Mutating a nanobody against an HPt domain-containing protein

The target is the HPt (histidine-containing phosphotransfer) domain-containing protein of Pseudodesulfovibrio indicus: MTDQFNPSAPGEGASGFDADAAREDMGLSDEEFALLAGRAREEIAARLEAVRQGFRESDLPGVALNSHTIKSVAASLGAEGVRRVAERLELCAREGDADRCSRHLPSMEGEAGWLLKVLGRL

The starting binder is this nanobody, numbered sequentially along its chain: EVQLVESGGGLVQPGGSLRLSCTASGMSNLLYLMGWYRQAPGNQRELAATIDDSGGTVYADSVKGRFTISRDKNTVYLQMNSLKPEDTAVYYCHLVPIGPSLFATTYWGQGTQVTVSS

The two are predicted to dock like this:
């Protein structure tokens, strides 16, 4: 049996999400965690769309609010990659420089998008 | 600080009913899941029922059709009908909030005894 971590697998490194670890840490059954994952997926997807809309409307307070929610959900799941990019976007939006803030959106899209796919398979 | 107040346990004859409640206080976070686990002497703690913030539910097979979980804001209820001696256990409220951490902190009540005699 190979015990090795596959070094070429999508590392997710500091951005990685370990669903089994999250479930065990919360003390949840598989079925309960599936409920939580579904709700988290819906929340993150909705808030990500609201972030996109906030940029389209130059509503940086809205970007900050929705990024804060994404940060909180990701933190609860231990999804550190998403938490970090959401925090950067939240803080940048509070500073009010829309052009600089929008440069963080691709990272948010990537990290959140990947997490949504993982949560959708649970 | 978060506090969970559980109530509604007691002694009941087989076929009887009890309603458990658990209210979370000192908490400003949203609650994704609220639920009940139970532990009989000498056994592992096991899920009885869980409800999410949109009304989705999970029930253990052993309680389906007899137990109904519901919630109102930060209070969760477990209506237990057609109780059997094997339902005798300490019932623990379990809450899963949204919060800033690497892994979510979850909260457990102190437990309430349910005893179904005979």
């Amino acid at each position: 049996m190979t015990d090795q971590f596959n070094p070429s697998a999508p590392g997710e490194g500091a951005s990685g999400f370990d669903a089994d670890a999250a479930r065990e840490d919360m003390g949840l059954s598989d079925e309960e965690f599936a409920l939580l994952a579904g709700r988290a997926r819906e929340e993150i997807a909705a808030r990500l769309e609201a972030v996109r809309q906030g940029f389209r409307e130059s509503d940086l307070p809205g970007v900050a609010l929705n990024s804060h929610t994404i940060k909180s959900v990701a933190a609860s799941l231990g999804a550190e990659g998403v938490r970090r990019v959401a925090e950067r976007l939240e803080l940048c939006a509070r500073e009010g420089d829309a052009d600089r803030c929008s440069r963080h959106l691709p990272s948010m899209e990537g990290e959140a998008g990947w997490l949504l796919k993982v949560l959708g398979r649970l | 600080e978060v506090q969970l107040v559980e109530s509604g346990g007691g002694l009941v004859q087989p076929g009887g009913s009890l309603r458990l409640s658990c209210t979370a206080s000192g908490m400003s976070n949203l609650l994704y899941l609220m639920g009940w686990y139970r532990q009989a002497p000498g056994n592992q703690r096991e899920l009885a029922a869980t409800i999410d913030d949109s009304g989705g539910t999970v029930y253990a097979d052993s309680v389906k059709g007899r137990f109904t979980i519901s919630r109102d804001k930060n209070t969760v209820y477990l209506q237990m009908n057609s109780l059997k001696p094997e339902d005798t256990a300490v019932y623990y409220c379990h809450l899963v909030p949204i919060g800033p951490s690497l892994f979510a902190t979850t909260y457990w009540g102190q437990g309430t005894q349910v005893t179904v005699s005979s």

All structures and binding changes below are computed predictions, not measurements.

1. The binder's G99, in CDR3, hydrogen-bonds through its backbone to target S76. Hypothetically, would G99Q make binding worse or better? Worse, by prediction. Q99 only grazes target S72 and the bond is gone, perhaps because a long side chain changes how the loop sits.

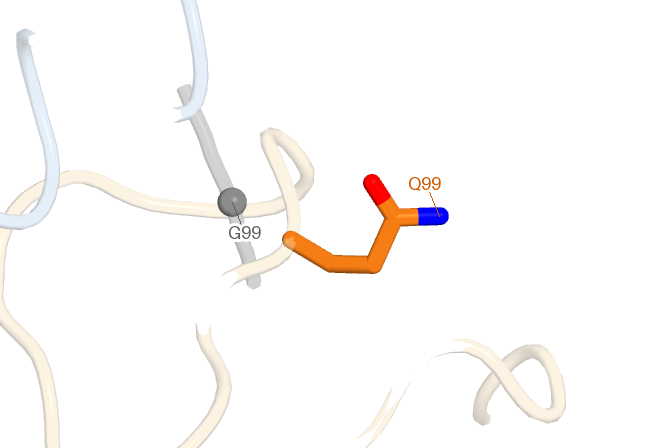
G99Q, with no target residue near enough to draw; close-ups show old side chains in gray, new ones in orange and target residues in blue. Throughout, dashed lines are the polar contacts of just the one model drawn; the text follows the consensus of the predictions, so the two can differ.

2. In CDR1, L33 rests against target L28, E32, L35 and L36. Would the L33A variant bind more weakly or more strongly than the starting design? Much more weakly, the model predicts. It cannot be placed on the target with confidence. Alanine is probably too short to fill this leucine-rich patch.

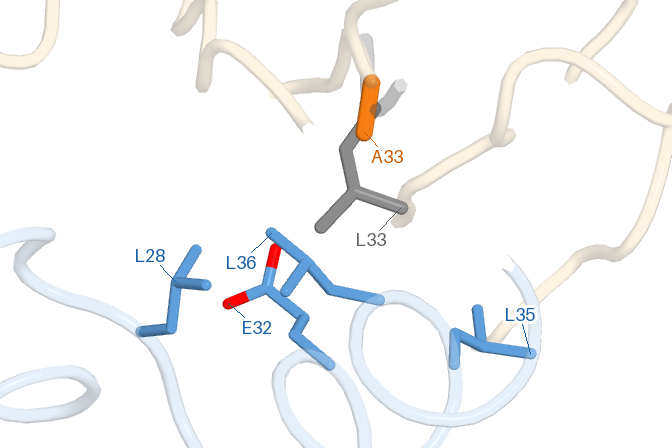
L33A with target L28, E32, L35 and L36.

3. I98, in CDR3, leans on target V73. Does I98L give the target a stronger partner? No, a weaker one is predicted. L98 meets target R39 instead, and binder L33 loses target E32. Although binder Y32 gains backbone bonds to the target, isoleucine's branching seems to suit this spot better.

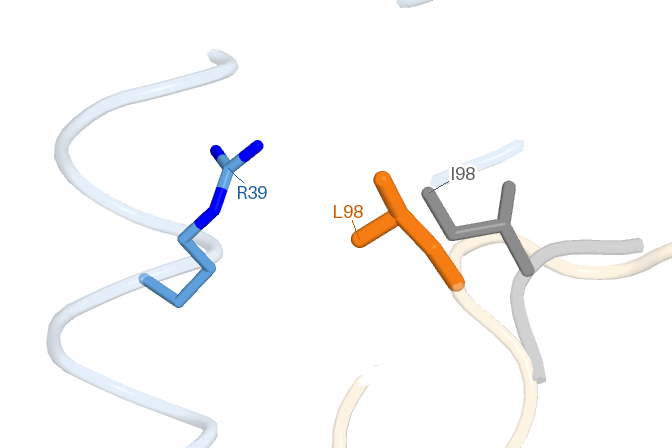
I98L with target R39.

4. Would G99L, replacing the glycine bonded to target S76, strengthen the grip? No, the predicted grip is far weaker, and no reliable pose emerges. With glutamine and leucine both faring poorly, longer side chains may not fit here.

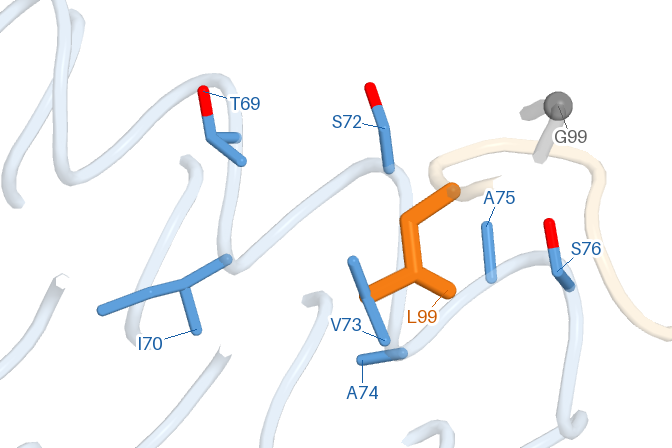
G99L with target residues including T69, S72, V73 and S76.

5. S54, in CDR2, just brushes target R39. Is S54R a help, a hindrance or neither? A help, in the prediction, and it is carried forward. R54 lies against target R39 despite their like charges, and binder L31 gains target E43. Arginines can stack, and nearby E43 may offset the repulsion.

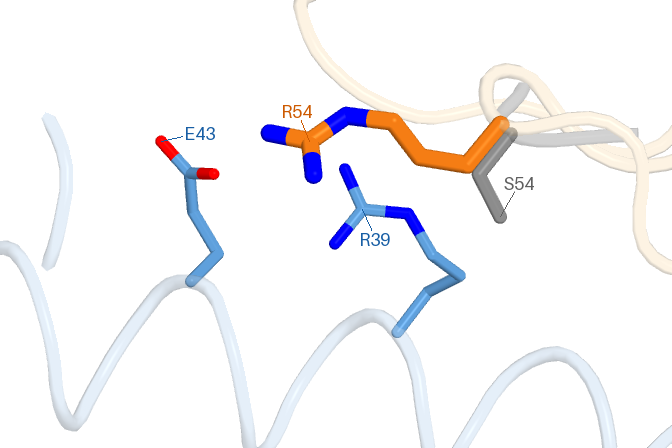
S54R with target R39 and E43.

6. In CDR2, D52 contacts target L35 and R39, while G56 and T57 skim L35; I98 now touches target L36, V73 and S76. Would D52Y, G56Y, T57S and I98M together make binding worse or better? Far worse, as modelled, with no dependable pose. The tyrosines may crowd the target helix, but no mutation can be singled out.

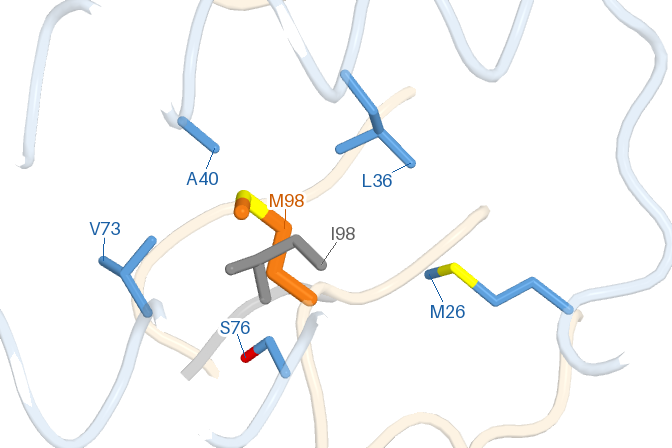
I98M with target M26, L36, A40, V73 and S76.

7. CDR2's T57 and Y59 lightly touch target L35 and E31, respectively. Would T57M with Y59R bind more weakly or more strongly than the best design so far? Much more weakly, by prediction. M57 still grazes L35 and R59 finds no lasting partner. Binder L31 loses target E43 and binder I98 loses target S76, though the contacts leave so large a drop unexplained.

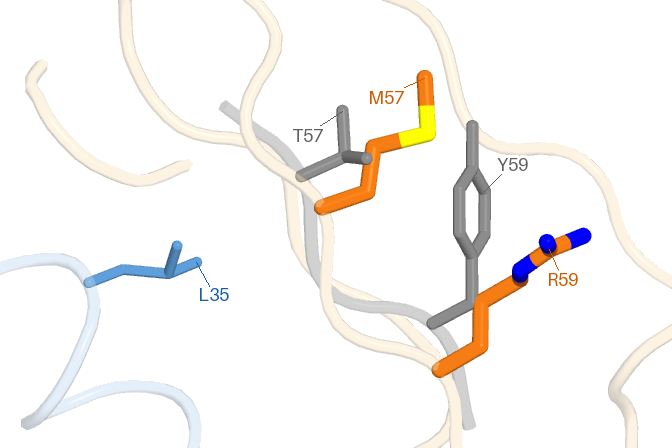
T57M and Y59R with target L35.

8. R54 lies alongside target R39. Does R54D, reversing the charge, give the target a stronger partner? No, a far weaker one is predicted. D54 touches R39 but forms no salt bridge. Repulsion from target E43 could explain why arginine outdoes both serine and aspartate.

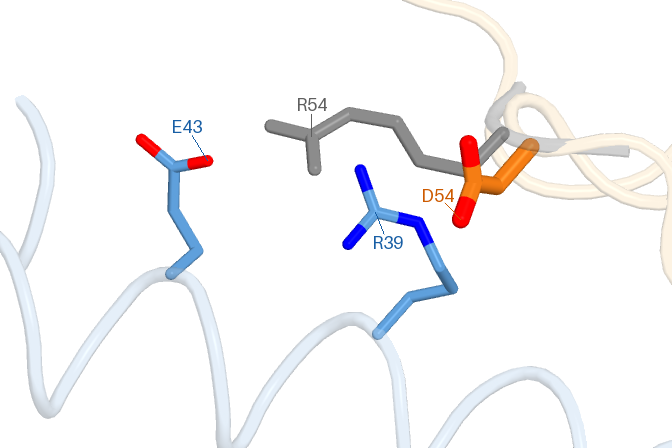
R54D with target R39 and E43.

9. L102, in CDR3, has no consistent contact with the target. Would L102G strengthen the grip? Yes, predicted binding strengthens, and the mutation is kept. G102 brushes target S72, A75 and S76, while binder A104 gains target M26 and S76. Shedding the side chain probably lets the loop settle closer.

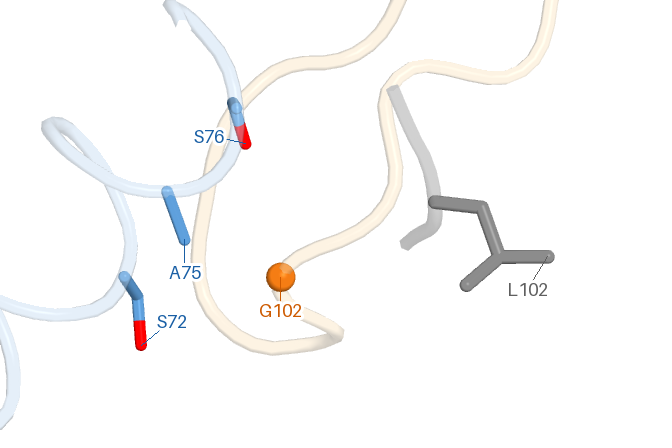
L102G with target S72, A75 and S76.

10. L33 fills the target's leucine patch, T57 and P100 skim target L35 and S72 respectively, and A104 contacts target M26 and S76. What is the verdict on L33I, T57V, P100L and A104Y together? A predicted hindrance. I33 retains only target L36, V57 drifts away, L100 makes glancing contact and Y104 moves to target G78. Binder T50 also loses its hydrogen bond to target E32. Thinner packing at position 33 is one plausible cause.

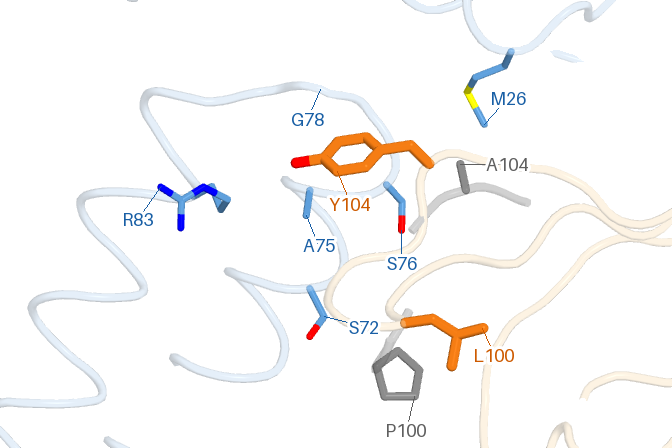
A104Y and P100L with target residues including M26, S72, S76 and G78.

11. In CDR3, A104 sits against target M26 and S76, and T106 hydrogen-bonds to M26's backbone. Would A104L with T106I make binding worse or better? Far worse, the model says. L104 reaches target L36 and S76, while I106 touches M26 but cannot make threonine's bond. The pose shifts, pulling binder L31 off target R39 and E43, which may outweigh the new contacts.

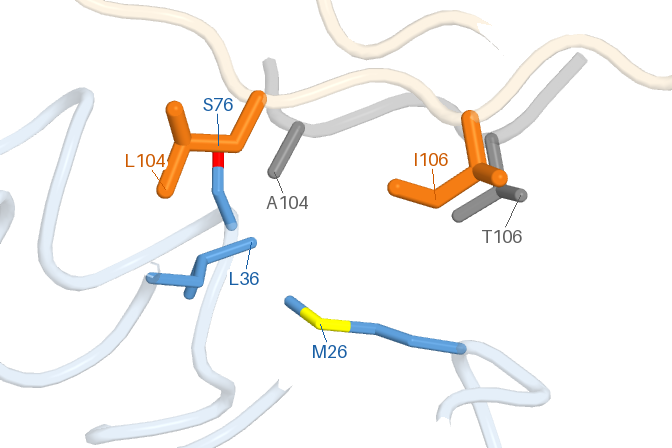
A104L and T106I with target M26, L36 and S76.

12. L33 covers target L28, E32, L35 and L36. Would L33F bind more weakly or more strongly than the best design so far? Much more weakly, in the prediction. F33 keeps L35 and L36 but trades L28 and E32 for target R39. Since both smaller and larger residues do badly, leucine's shape appears to matter beyond its hydrophobicity.

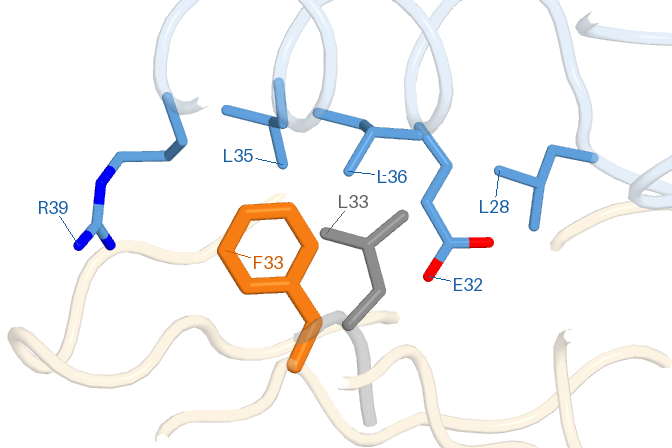
L33F with target L28, E32, L35, L36 and R39.

13. CDR1's L31 contacts target R39, A40 and E43, and CDR2's D53 forms a salt bridge with R39. G56 grazes target L35, and G102 the area around target S76. Do L31Y, D53E, G56E and G102Y give the target a stronger partner? No, a far weaker one is expected. E53 keeps the bridge and E56 meets L35, but Y31 loses A40 and Y102 only skims target S72. Binder A104 leaves target M26 and S76, so renewed bulk at 102 is a suspect, though an untested one.

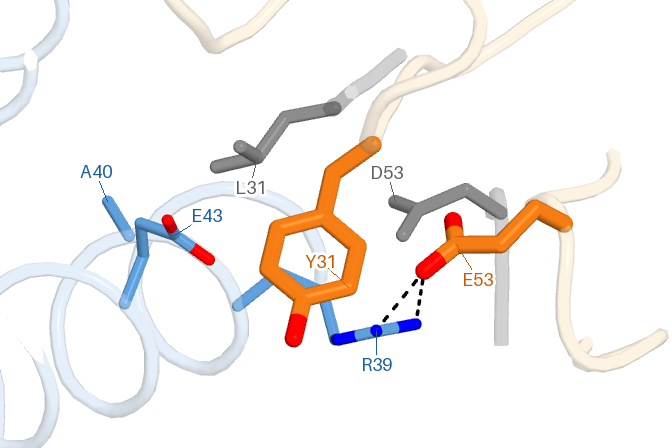
L31Y and D53E with target R39, A40 and E43.

14. L30, in CDR1, makes no steady contact, and V96, in CDR3, hardly reaches target M26 and L28. Would L30I with V96L strengthen the grip? Yes, by prediction, and both are carried forward. I30 nestles against target E43, T69 and V73, and L96 against M26 and L28. Binder P100 gains backbone hydrogen bonds to target H68 and S72. Better hydrophobic filling is the likely reason, with credit going to the pair.

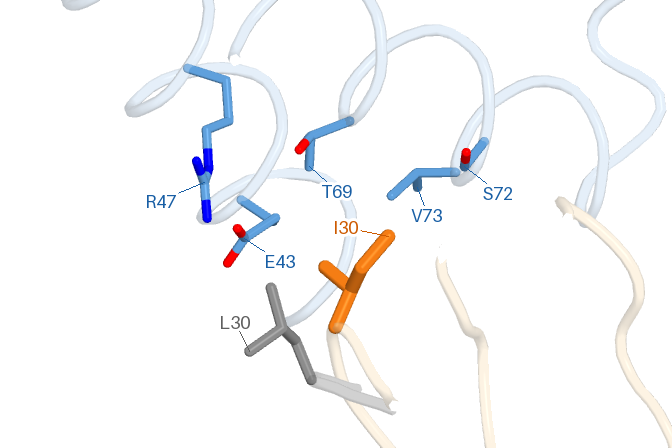
L30I with target residues including E43, T69 and V73.

15. CDR1's S28 and CDR3's F103 now lack stable contacts, while G99 and S101 just brush target S72. Are S28N, G99T, S101D and F103N together a help, a hindrance or neither? A predicted help, and all are kept. N28 stays clear, T99 and D101 still graze S72, and N103's backbone hydrogen-bonds to target S76. That bond may contribute, but no mutation is isolated. Position 99 evidently accommodates compact threonine in this altered loop.

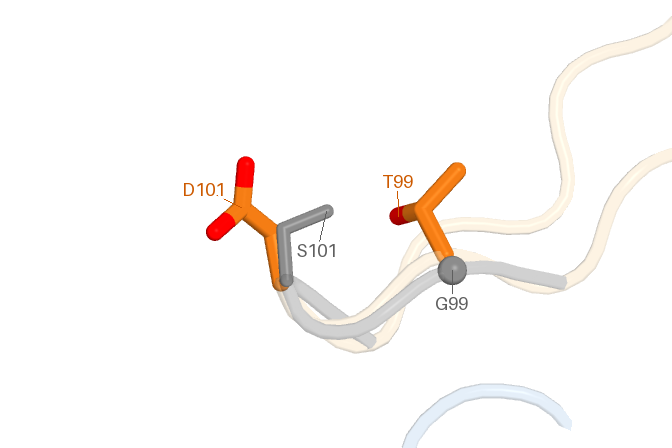
G99T and S101D, with no target residue near enough to draw.

16. L31 lies against target R39 and E43, and CDR2's T50 hydrogen-bonds to target E32. Would L31D with T50A make binding worse or better? Far worse, as computed. D31 loses its hold, A50 touches E32 without bonding, and binder I30 comes away from the target too. An acid near E43 and the missing hydroxyl could both be costly.

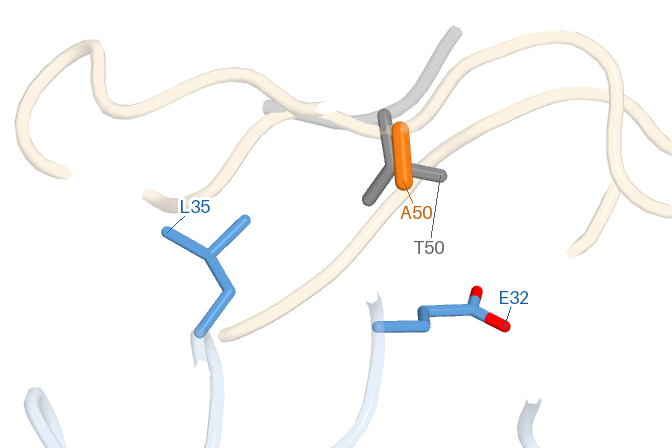
T50A with target E32 and L35.

17. D52 touches target L35, and A104 target M26. Would D52S with A104I bind more weakly or more strongly than the best design so far? Probably neither; the predictions are roughly equal, and the pair is not kept. S52 retains L35 and I104 adds target S76, possibly offset by binder L31 losing target E43.

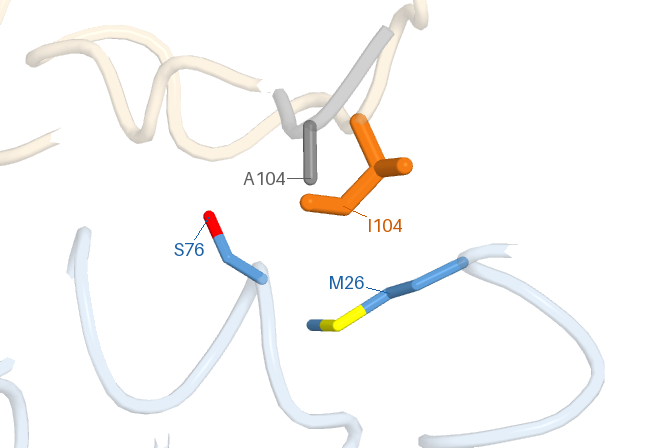
A104I with target M26 and S76.

18. T57 grazes target L35, and CDR3's H94 grazes target L28 and E32. Does T57E with H94N give the target a stronger partner? No, an equivalent one is predicted, so neither is kept. E57 still skims L35 and N94 loses touch, suggesting that these light contacts contribute little.

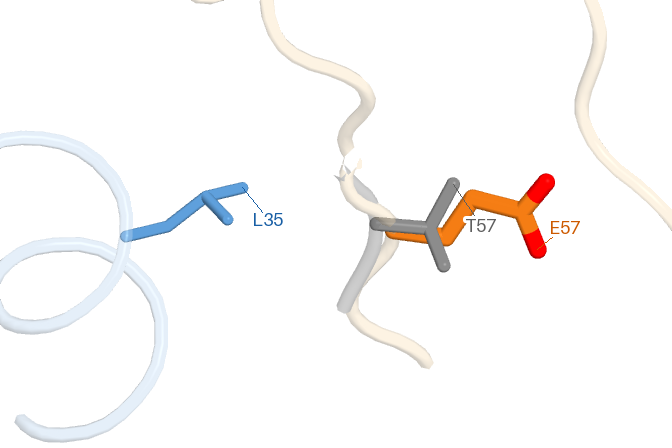
T57E with target L35.

The overall best design comes from trial 15 and carries S28N, L30I, S54R, V96L, G99T, S101D, L102G and F103N. It has a confidently modelled interface and is predicted to bind far better than the start: EVQLVESGGGLVQPGGSLRLSCTASGMNNILYLMGWYRQAPGNQRELAATIDDRGGTVYADSVKGRFTISRDKNTVYLQMNSLKPEDTAVYYCHLLPITPDGNATTYWGQGTQVTVSS

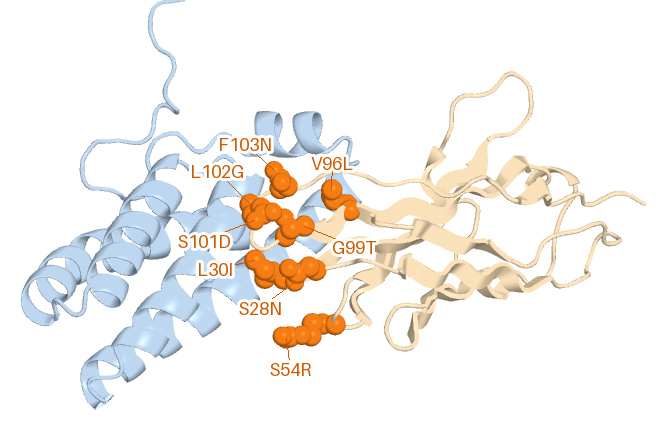
The final complex, with the target pale blue, the binder pale orange and side chains that differ from the start shown as orange spheres.

Against this largely helical surface, the predictions favor closely fitted aliphatic side chains. Binder L33 covers target L28, L35 and L36, and neither alanine nor phenylalanine can stand in for it. Binder L96 covers target M26 and L28, binder I30 and I98 flank target V73, and binder L31 lies against target R39 and E43.

The favored polar anchors are the hydroxyls of binder T50 and framework Y37, both bonded to target E32, and binder D53's salt bridge to target R39. Arginine is preferred at binder position 54. CDR3 does best lying close to target H68, S72 and S76, bonding through the backbone of P100, G102 and N103.

The predictions argue against glutamine or leucine at binder position 99, leucine at 98 or 102, and aspartate at 54. Combinations that add tyrosines, or pair an acid at 31 with loss of the hydroxyl at 50, also fare poorly, though the blame within them is unresolved.